Reshaping a minibinder against a PIN domain

The surface this binder covers is mostly helical, with leucines and an isoleucine set among charged side chains and a few loops at the margins. It belongs to a PIN domain-containing protein from Ignavibacteriota.

The target sequence, which may be one domain of that protein, is: MNQKTIPRFLIETDVLADHLITDSKTESYLIKLMKSGICFTSVLNASELFLLTDSQLELQRVNDVLYSIKVLGIHARYSLSVPKYKNRFNNLRDTLFYILADLNKLTIVSLKPDRFNNINVNSYHPEFIISQVF

The starting design is a 76-residue minibinder: MTKEEIAKKAIELLKKEGRYTEEVRKLVIALFVEISDDLDTFLEYVKQLRPMENRGDVKAMVEFLEELLEVAKAQQ

The two are predicted to dock like this:
Amino acid sequence: MNQKTIPRFLIETDVLADHLITDSKTESYLIKLMKSGICFTSVLNASELFLLTDSQLELQRVNDVLYSIKVLGIHARYSLSVPKYKNRFNNLRDTLFYILADLNKLTIVSLKPDRFNNINVNSYHPEFIISQVF
Amino acid sequence: MTKEEIAKKAIELLKKEGRYTEEVRKLVIALFVEISDDLDTFLEYVKQLRPMENRGDVKAMVEFLEELLEVAKAQQ
């Protein structure tokens, strides 16, 4: 997985949301993943986090976590890949998220990784990645 | 562990520890995953827990988890 390359992770919104409810004195899954490789998320995930906020304090916390990782846009060309995955995922949101991972060669990290099981993209729970022996 | 067993253990451990420890968090998050049919539902549970955790309100968190235990029972 990582002999001569640094792992590159695409972090699903559930892992980011878990970070927001992790005690500040405890390392969340996100923090441990950031020590293991380069962490990305997408504008879809960022938008989902912002929709959860109800206060300026919460908004600032979301801004802080997003500043600490790499937020990718959804490129117009990704729509060209949507037909490949017709009926593979429950909705367009999951399809675009998967396409982002596939086209950018990212490993998906989610609390429910089976949503994204497919031949081209690995999808793991954070505990699996964190437990890897090097 | 079943979703009902996860909920019971999370409640028990939260009461015992008296705070939202890493071990409690792992059980709570596992429970949210198990009882949620989709991402939106999972995120709604996070949104509800977040202010309770922020203010350290163990009583509120226990009451919330007891409600989710009933959700878990109803789904089985």

Every structure and every effect on binding here is a computational prediction, with nothing measured.

The binder meets the target through its second and third helices. On helix 2, R25 forms a salt bridge with target D18, while I29 and V33 rest on target L111. Helix 3 runs from target D14, past I21 and L52, to E58 and R61. Each trial makes one substitution in the running best, which at first is the starting design.

Imagine a binder that differs from the start only by R50→L. How would its affinity compare? It is predicted to be higher. On helix 3, R50 lies against target I21, forms a salt bridge with target E58 and hydrogen bonds to the backbone of target L52. Leucine gives up those polar links, stays against I21 and E58, and also reaches target L20. Elsewhere, binder S36 gains a backbone hydrogen bond to target K112, while binder E22 loses its salt bridge to target K32. Nonpolar packing seems worth more at this position than arginine's charge. L50 is carried forward.

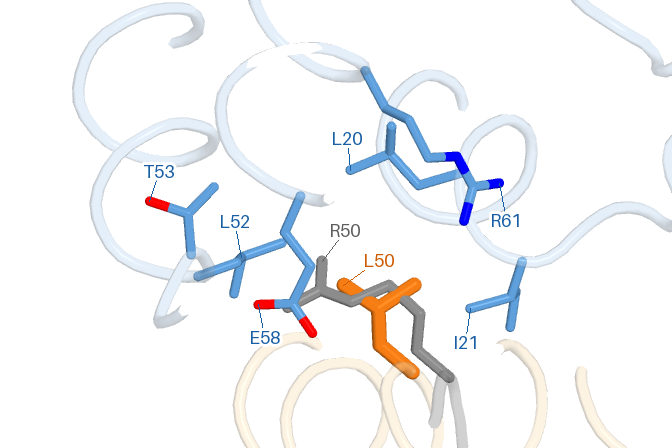
R50→L, with the old side chain in gray, the new one in orange, and target residues including L20, I21, L52 and E58 in blue. Only one of the repeated predictions is pictured each time, with dashes for its possible hydrogen bonds; the discussion ignores those that don't recur across predictions.

Does N54→K compromise binding? No, it is predicted to strengthen it. Further along helix 3, N54 touches target L57 and hydrogen bonds to target R61. Lysine instead lies along R61, bringing positive charges close together. That would normally be a cost, so the contacts do not explain the gain. K54 joins the running best.

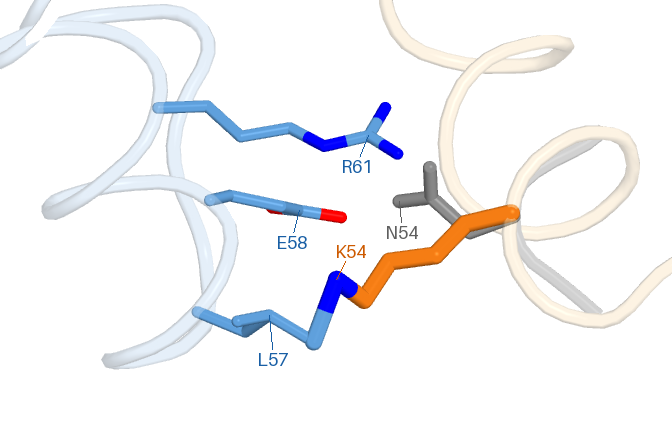
N54→K beside target L57, E58 and R61.

Is the K47→L variant worse at binding than the running best? Yes, it is predicted to be far worse. K47, in the middle of helix 3, leans on target L52, and in the starting design it also pairs with target D54. Leucine might seem a natural partner for L52, but the variant cannot be placed on the target with any confidence, leaving no new contacts to interpret. K47 stays.

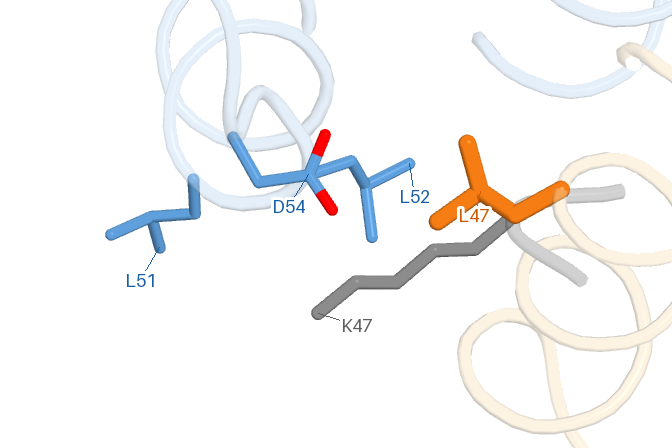
K47→L with target L51, L52 and D54.

What is the expected outcome of E53→V? Binding probably improves. E53 on helix 3 sits near target D23, acid beside acid. Valine removes that pairing and only grazes target I21. With so little new contact, relief of charge repulsion is a plausible source of the gain, though valine's shape may also count. V53 is kept.

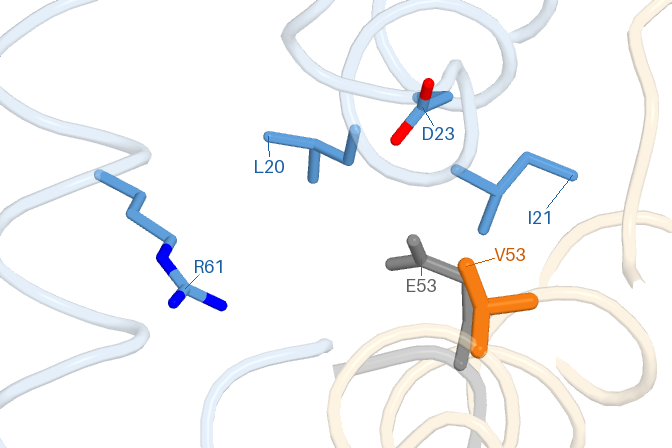
E53→V near target L20, I21, D23 and R61.

Does Q76→N raise binding? No, predicted binding is essentially flat. This is the binder's last residue, in a loop, and neither glutamine nor the shorter asparagine keeps any lasting contact with the target. The running best retains Q76.

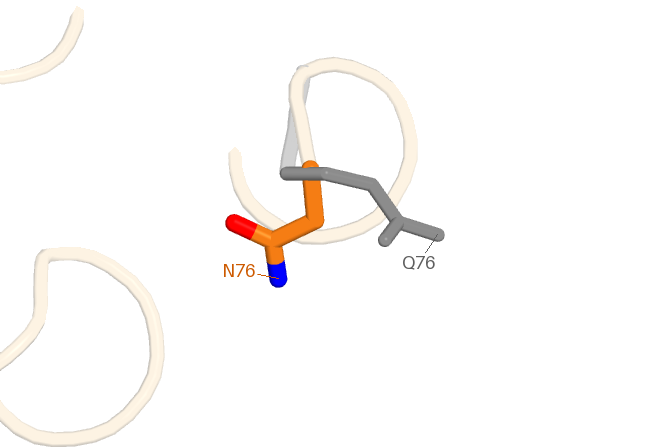
Q76→N, with no target residue near enough to be drawn.

Suppose L50→D is introduced. What happens to binding? It is predicted to weaken. Leucine rests against target L20, I21 and E58. Aspartate keeps I21 and forms a salt bridge with target R61, but it leaves L20 and puts a negative charge beside E58. Binder K47 also trades its packing against target L52 for a hydrogen bond to that residue's backbone. The new salt bridge apparently cannot repay the repulsion and lost nonpolar contact, and L50 stays.

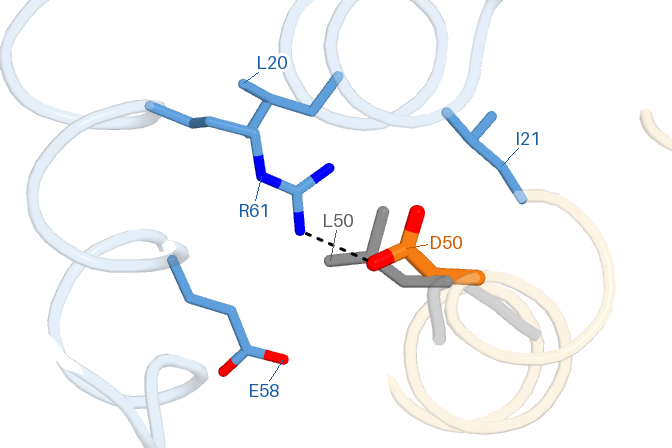
L50→D among target L20, I21, E58 and R61.

How would affinity compare if the only change were K47→I? It is predicted to be much lower. In the current running best, K47 both touches target L52 and forms a salt bridge with target D54. Isoleucine preserves the L52 contact but cannot pair with the acid, and binder L50 loses touch with target E58. Since leucine also fares badly, the position seems to need lysine's charge or its flexible reach. K47 is retained.

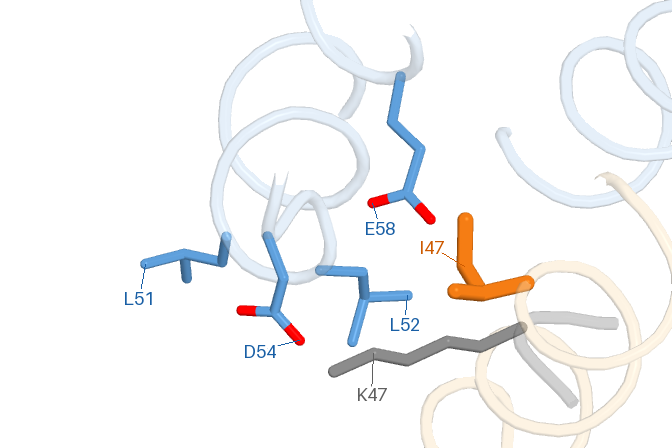
K47→I beside target L51, L52, D54 and E58.

Does K54→Y compromise binding? No, modelled binding gets stronger. By now K54 hydrogen bonds to the backbone of target L20, though it still sits against the like-charged target R61. Tyrosine keeps that bond, removes the repulsion and spreads its ring across target L57, E58 and R61. Nearby, binder L49 takes over from V46 in touching target I21. A broad ring with a polar tip appears well suited to this site, and Y54 is carried forward.

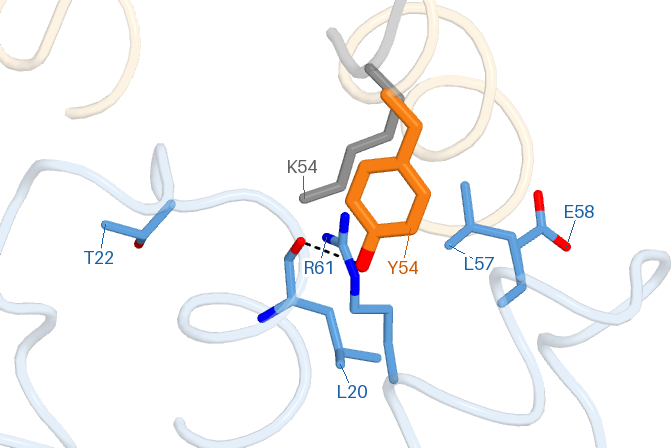
K54→Y with target L20, L57, E58 and R61.

Is the L39→Y variant a poorer binder than the running best? Yes, by a large predicted margin. Near the start of helix 3, L39 simply rests on target D14. Tyrosine reaches target E12, T13, D14 and R115, hydrogen bonding to E12 and to the backbone of T13 and D14. These richer contacts do not explain the loss. One possibility is that a rigid ring crowds this polar patch or displaces water from its charges. L39 stays.

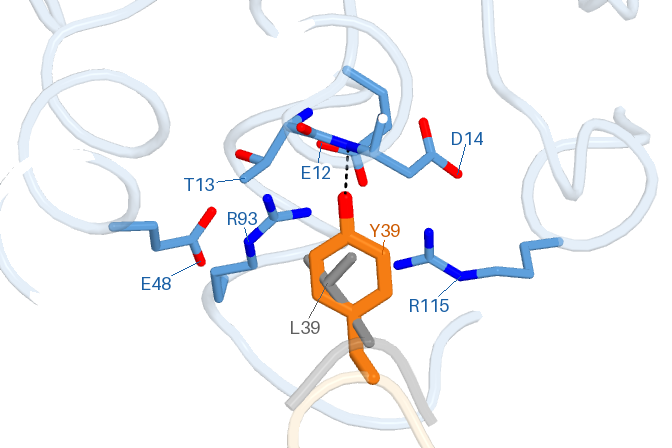
L39→Y among target E12, T13, D14 and R115.

What should we expect from L50→F? Binding is probably unchanged. Leucine here touches target L20 and E58, and phenylalanine extends that to target I21 and R61. Meanwhile binder Y54 loses its hydrogen bond to the L20 backbone and its packing against R61. The larger ring may gain about as much as it costs its neighbor. The running best keeps L50.

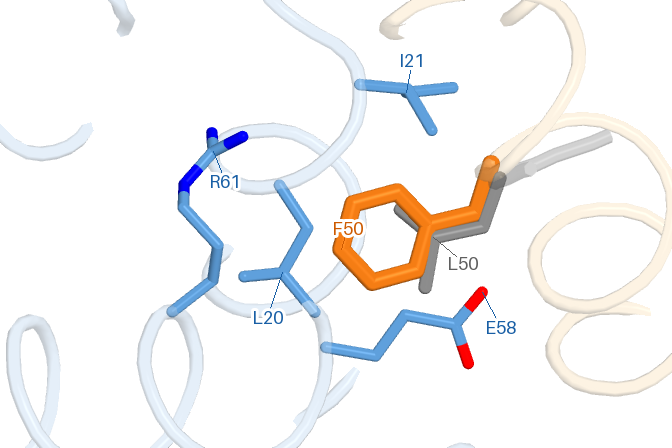
L50→F beside target L20, I21, E58 and R61.

Does F42→V raise binding? No, it lowers predicted binding. From helix 3, F42 spans target D14 and L111, whereas valine makes no consistent contact with the target. The backbone hydrogen bond from binder S36 to target K112 also disappears. Valine is nonpolar too, but it is probably too short to fill this space, and F42 remains.

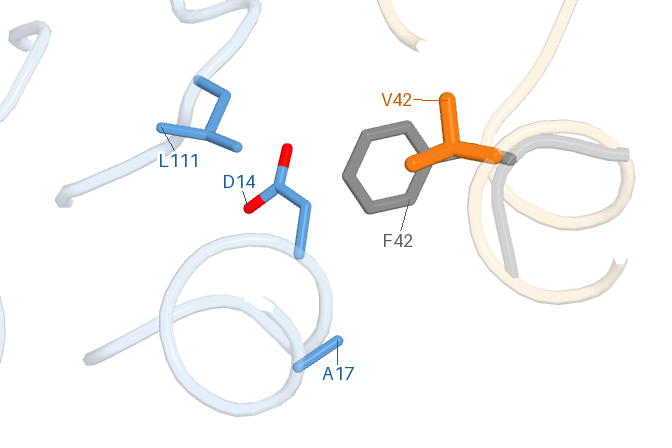
F42→V with target D14, A17 and L111.

Suppose the binder carries V53→A. What happens to its binding? It is expected to weaken. Valine only brushes target I21, and alanine has no lasting contact at all. That small difference hardly accounts for the result, but it suggests that valine offers some useful bulk beyond being uncharged. V53 stays.

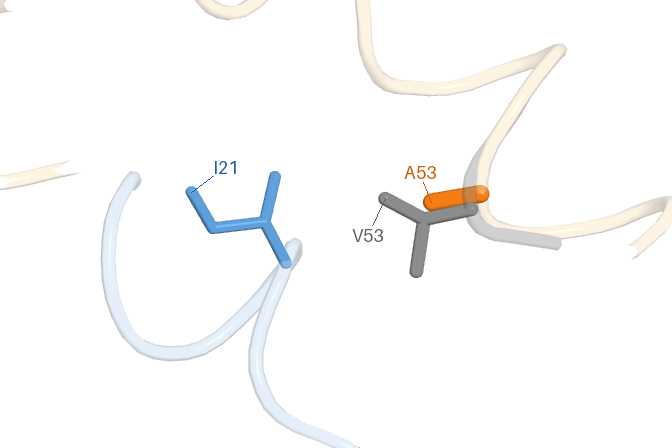
V53→A near target I21.

Imagine the running best with just E22→K. How would its affinity compare? The computed affinity is lower. E22, near the start of helix 2, touches target T26, and lysine does the same, while binder V46 regains contact with target I21. Packing offers no clear explanation. Charge might, since E22 pairs with target K32 in some of the modelled structures and a lysine could not. E22 is left in place.

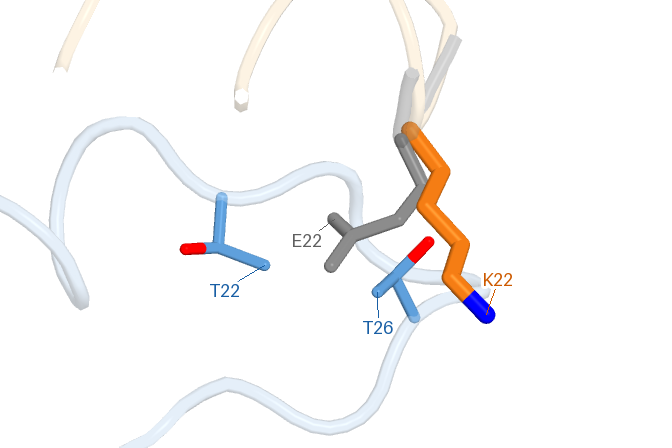
E22→K beside target T22 and T26.

Does Y54→F compromise binding? Yes, the predicted loss is large. Phenylalanine lies across target L57, E58 and R61 just as tyrosine does, and binder V53 even settles against target I21. Without the hydroxyl, however, the hydrogen bond to the backbone of target L20 is gone. Because the side chains differ only by that group, it looks like an important anchor for the ring. Y54 is retained.

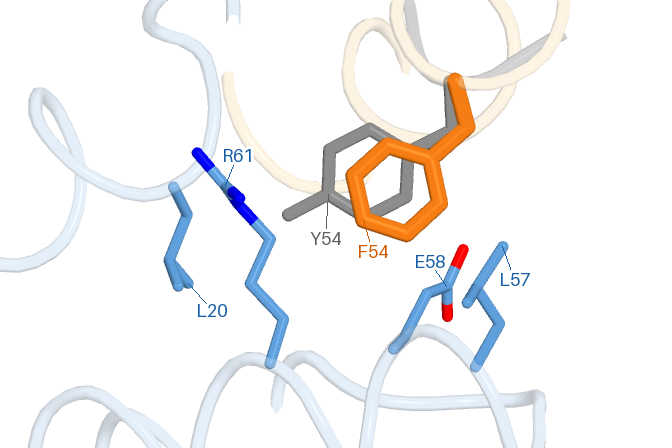
Y54→F with target L20, L57, E58 and R61.

Is the Y20→L variant worse at binding than the running best? No, they are predicted to be comparable. Binder Y20, in the loop before helix 2, hydrogen bonds to the backbone of target I21, while leucine only skims target I21 and D23. Salt bridges appear from binder R19 to target D23 and from binder E22 to target K32. These may compensate, or this hydrogen bond may simply matter little. Y20 stays.

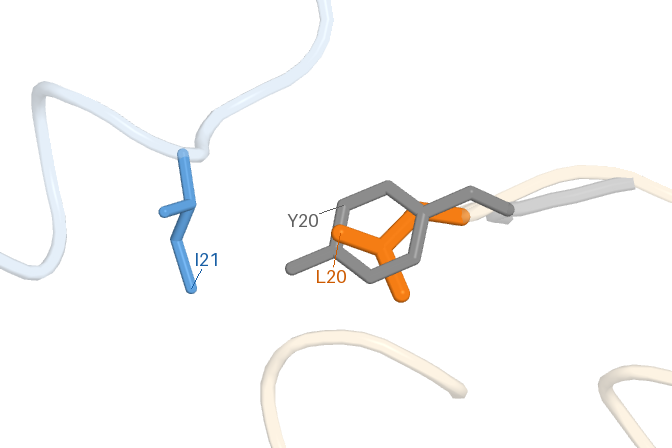
Y20→L near target I21.

What is the expected outcome of L39→M? Binding probably stays about the same. Where leucine touches only target D14, methionine also reaches target E12, T13 and R93. Binder L43 gains contact with target E48, but binder D40 comes close to that same acid, which may offset any benefit. A flexible chain seems easier to accommodate here than tyrosine's ring. L39 is kept.

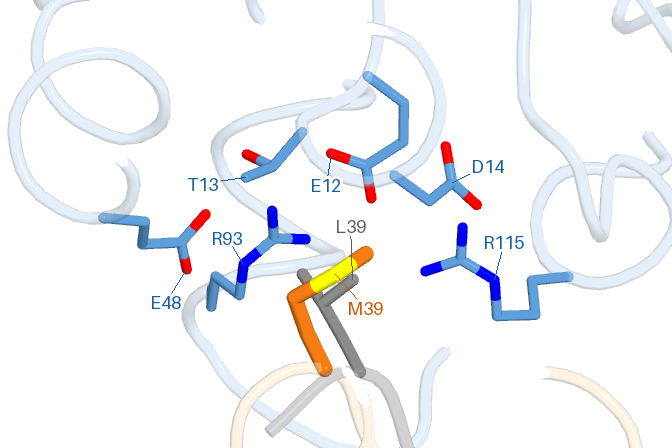
L39→M among target E12, T13, D14, E48 and R93.

Does E22→W raise binding? No, modelled binding falls. Tryptophan touches target T26 as glutamate does, finding no further partner for its large ring. At target I21, binder V46 gains contact as L49 loses it. As with lysine, the missing negative charge is a plausible cause, and the substitution is dropped.

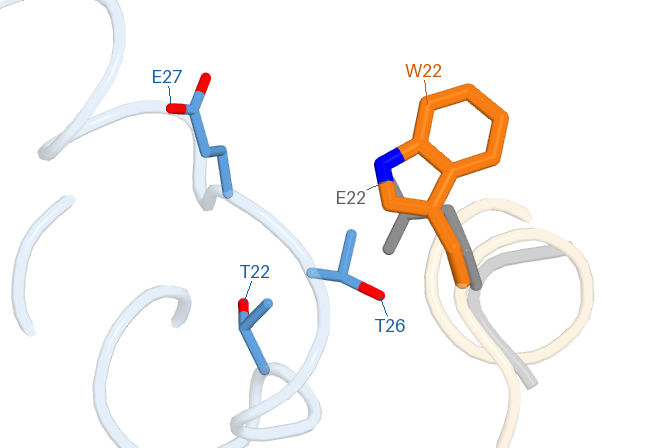
E22→W beside target T22, T26 and E27.

Suppose E22→Y is introduced. What happens to binding? It is predicted to weaken. Tyrosine also keeps the contact with target T26, with the same handover from binder L49 to V46 at target I21. Its hydroxyl is polar but uncharged, and apparently no replacement for a carboxylate. The running best is unchanged.

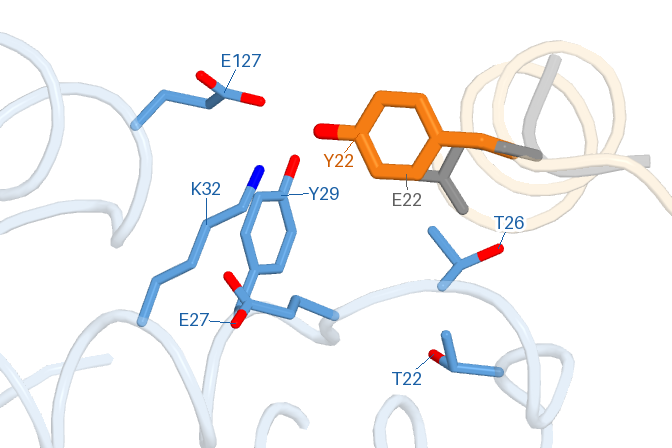
E22→Y with target residues including T26, Y29, K32 and E127.

How would affinity compare with E22→D as the only change? It is predicted to be higher. Aspartate keeps both the negative charge and the contact with target T26, on a side chain one carbon shorter. Binder R25 now also lies against target I21. The shorter acid may let helix 2 sit more snugly, although that R25 contact also appears in variants that bring no gain. D22 is adopted.

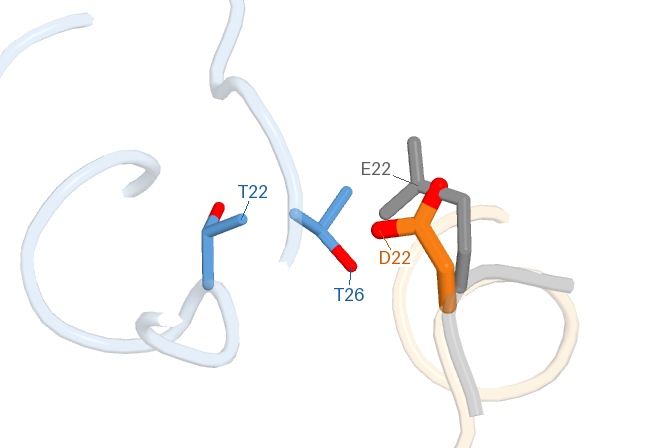
E22→D beside target T22 and T26.

The best design overall is therefore E22→D/R50→L/E53→V/N54→Y. It is predicted to bind far better than the start, with a confidently modelled interface.

Its sequence is: MTKEEIAKKAIELLKKEGRYTDEVRKLVIALFVEISDDLDTFLEYVKQLLPMVYRGDVKAMVEFLEELLEVAKAQQ

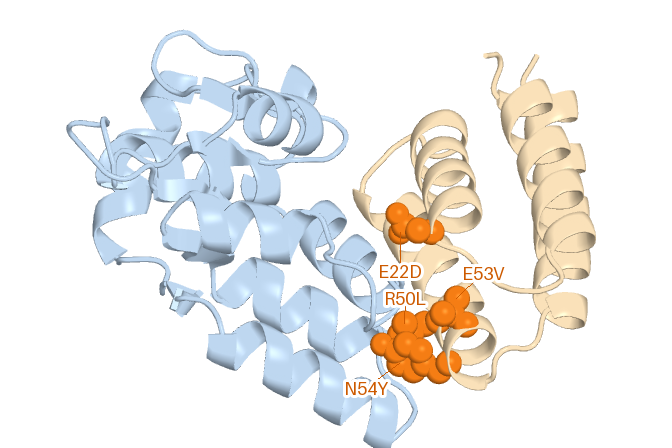
The whole final complex, with the target in pale blue, the binder in pale orange and the side chains that differ from the start as orange spheres.

The predictions favor a binder whose helix 3 meets the patch around target L20, I21, E58 and R61 with uncharged side chains. Binder position 50 does best with leucine or phenylalanine, ahead of arginine and aspartate. Position 53 prefers valine to glutamate or alanine. Position 54 favors tyrosine, whose ring covers the target's side chains while its hydroxyl reaches the backbone of target L20. Earlier on the helix, position 42 benefits from phenylalanine's reach to target D14 and L111, and position 39 accepts leucine or methionine.

Charge is favored elsewhere on the binder: lysine at 47, beside target L52 and D54, and an acid at 22, preferably aspartate, beside target T26. Binder R25, I29, V33 and L43 also line the modelled interface, though no trial tests them, while the changes tried at 20 and 76 make little difference. The predictions argue against a basic or aromatic residue at 22 and against shrinking 42, and most strongly against a branched nonpolar residue at 47, tyrosine at 39, or removing the tyrosine hydroxyl at 54.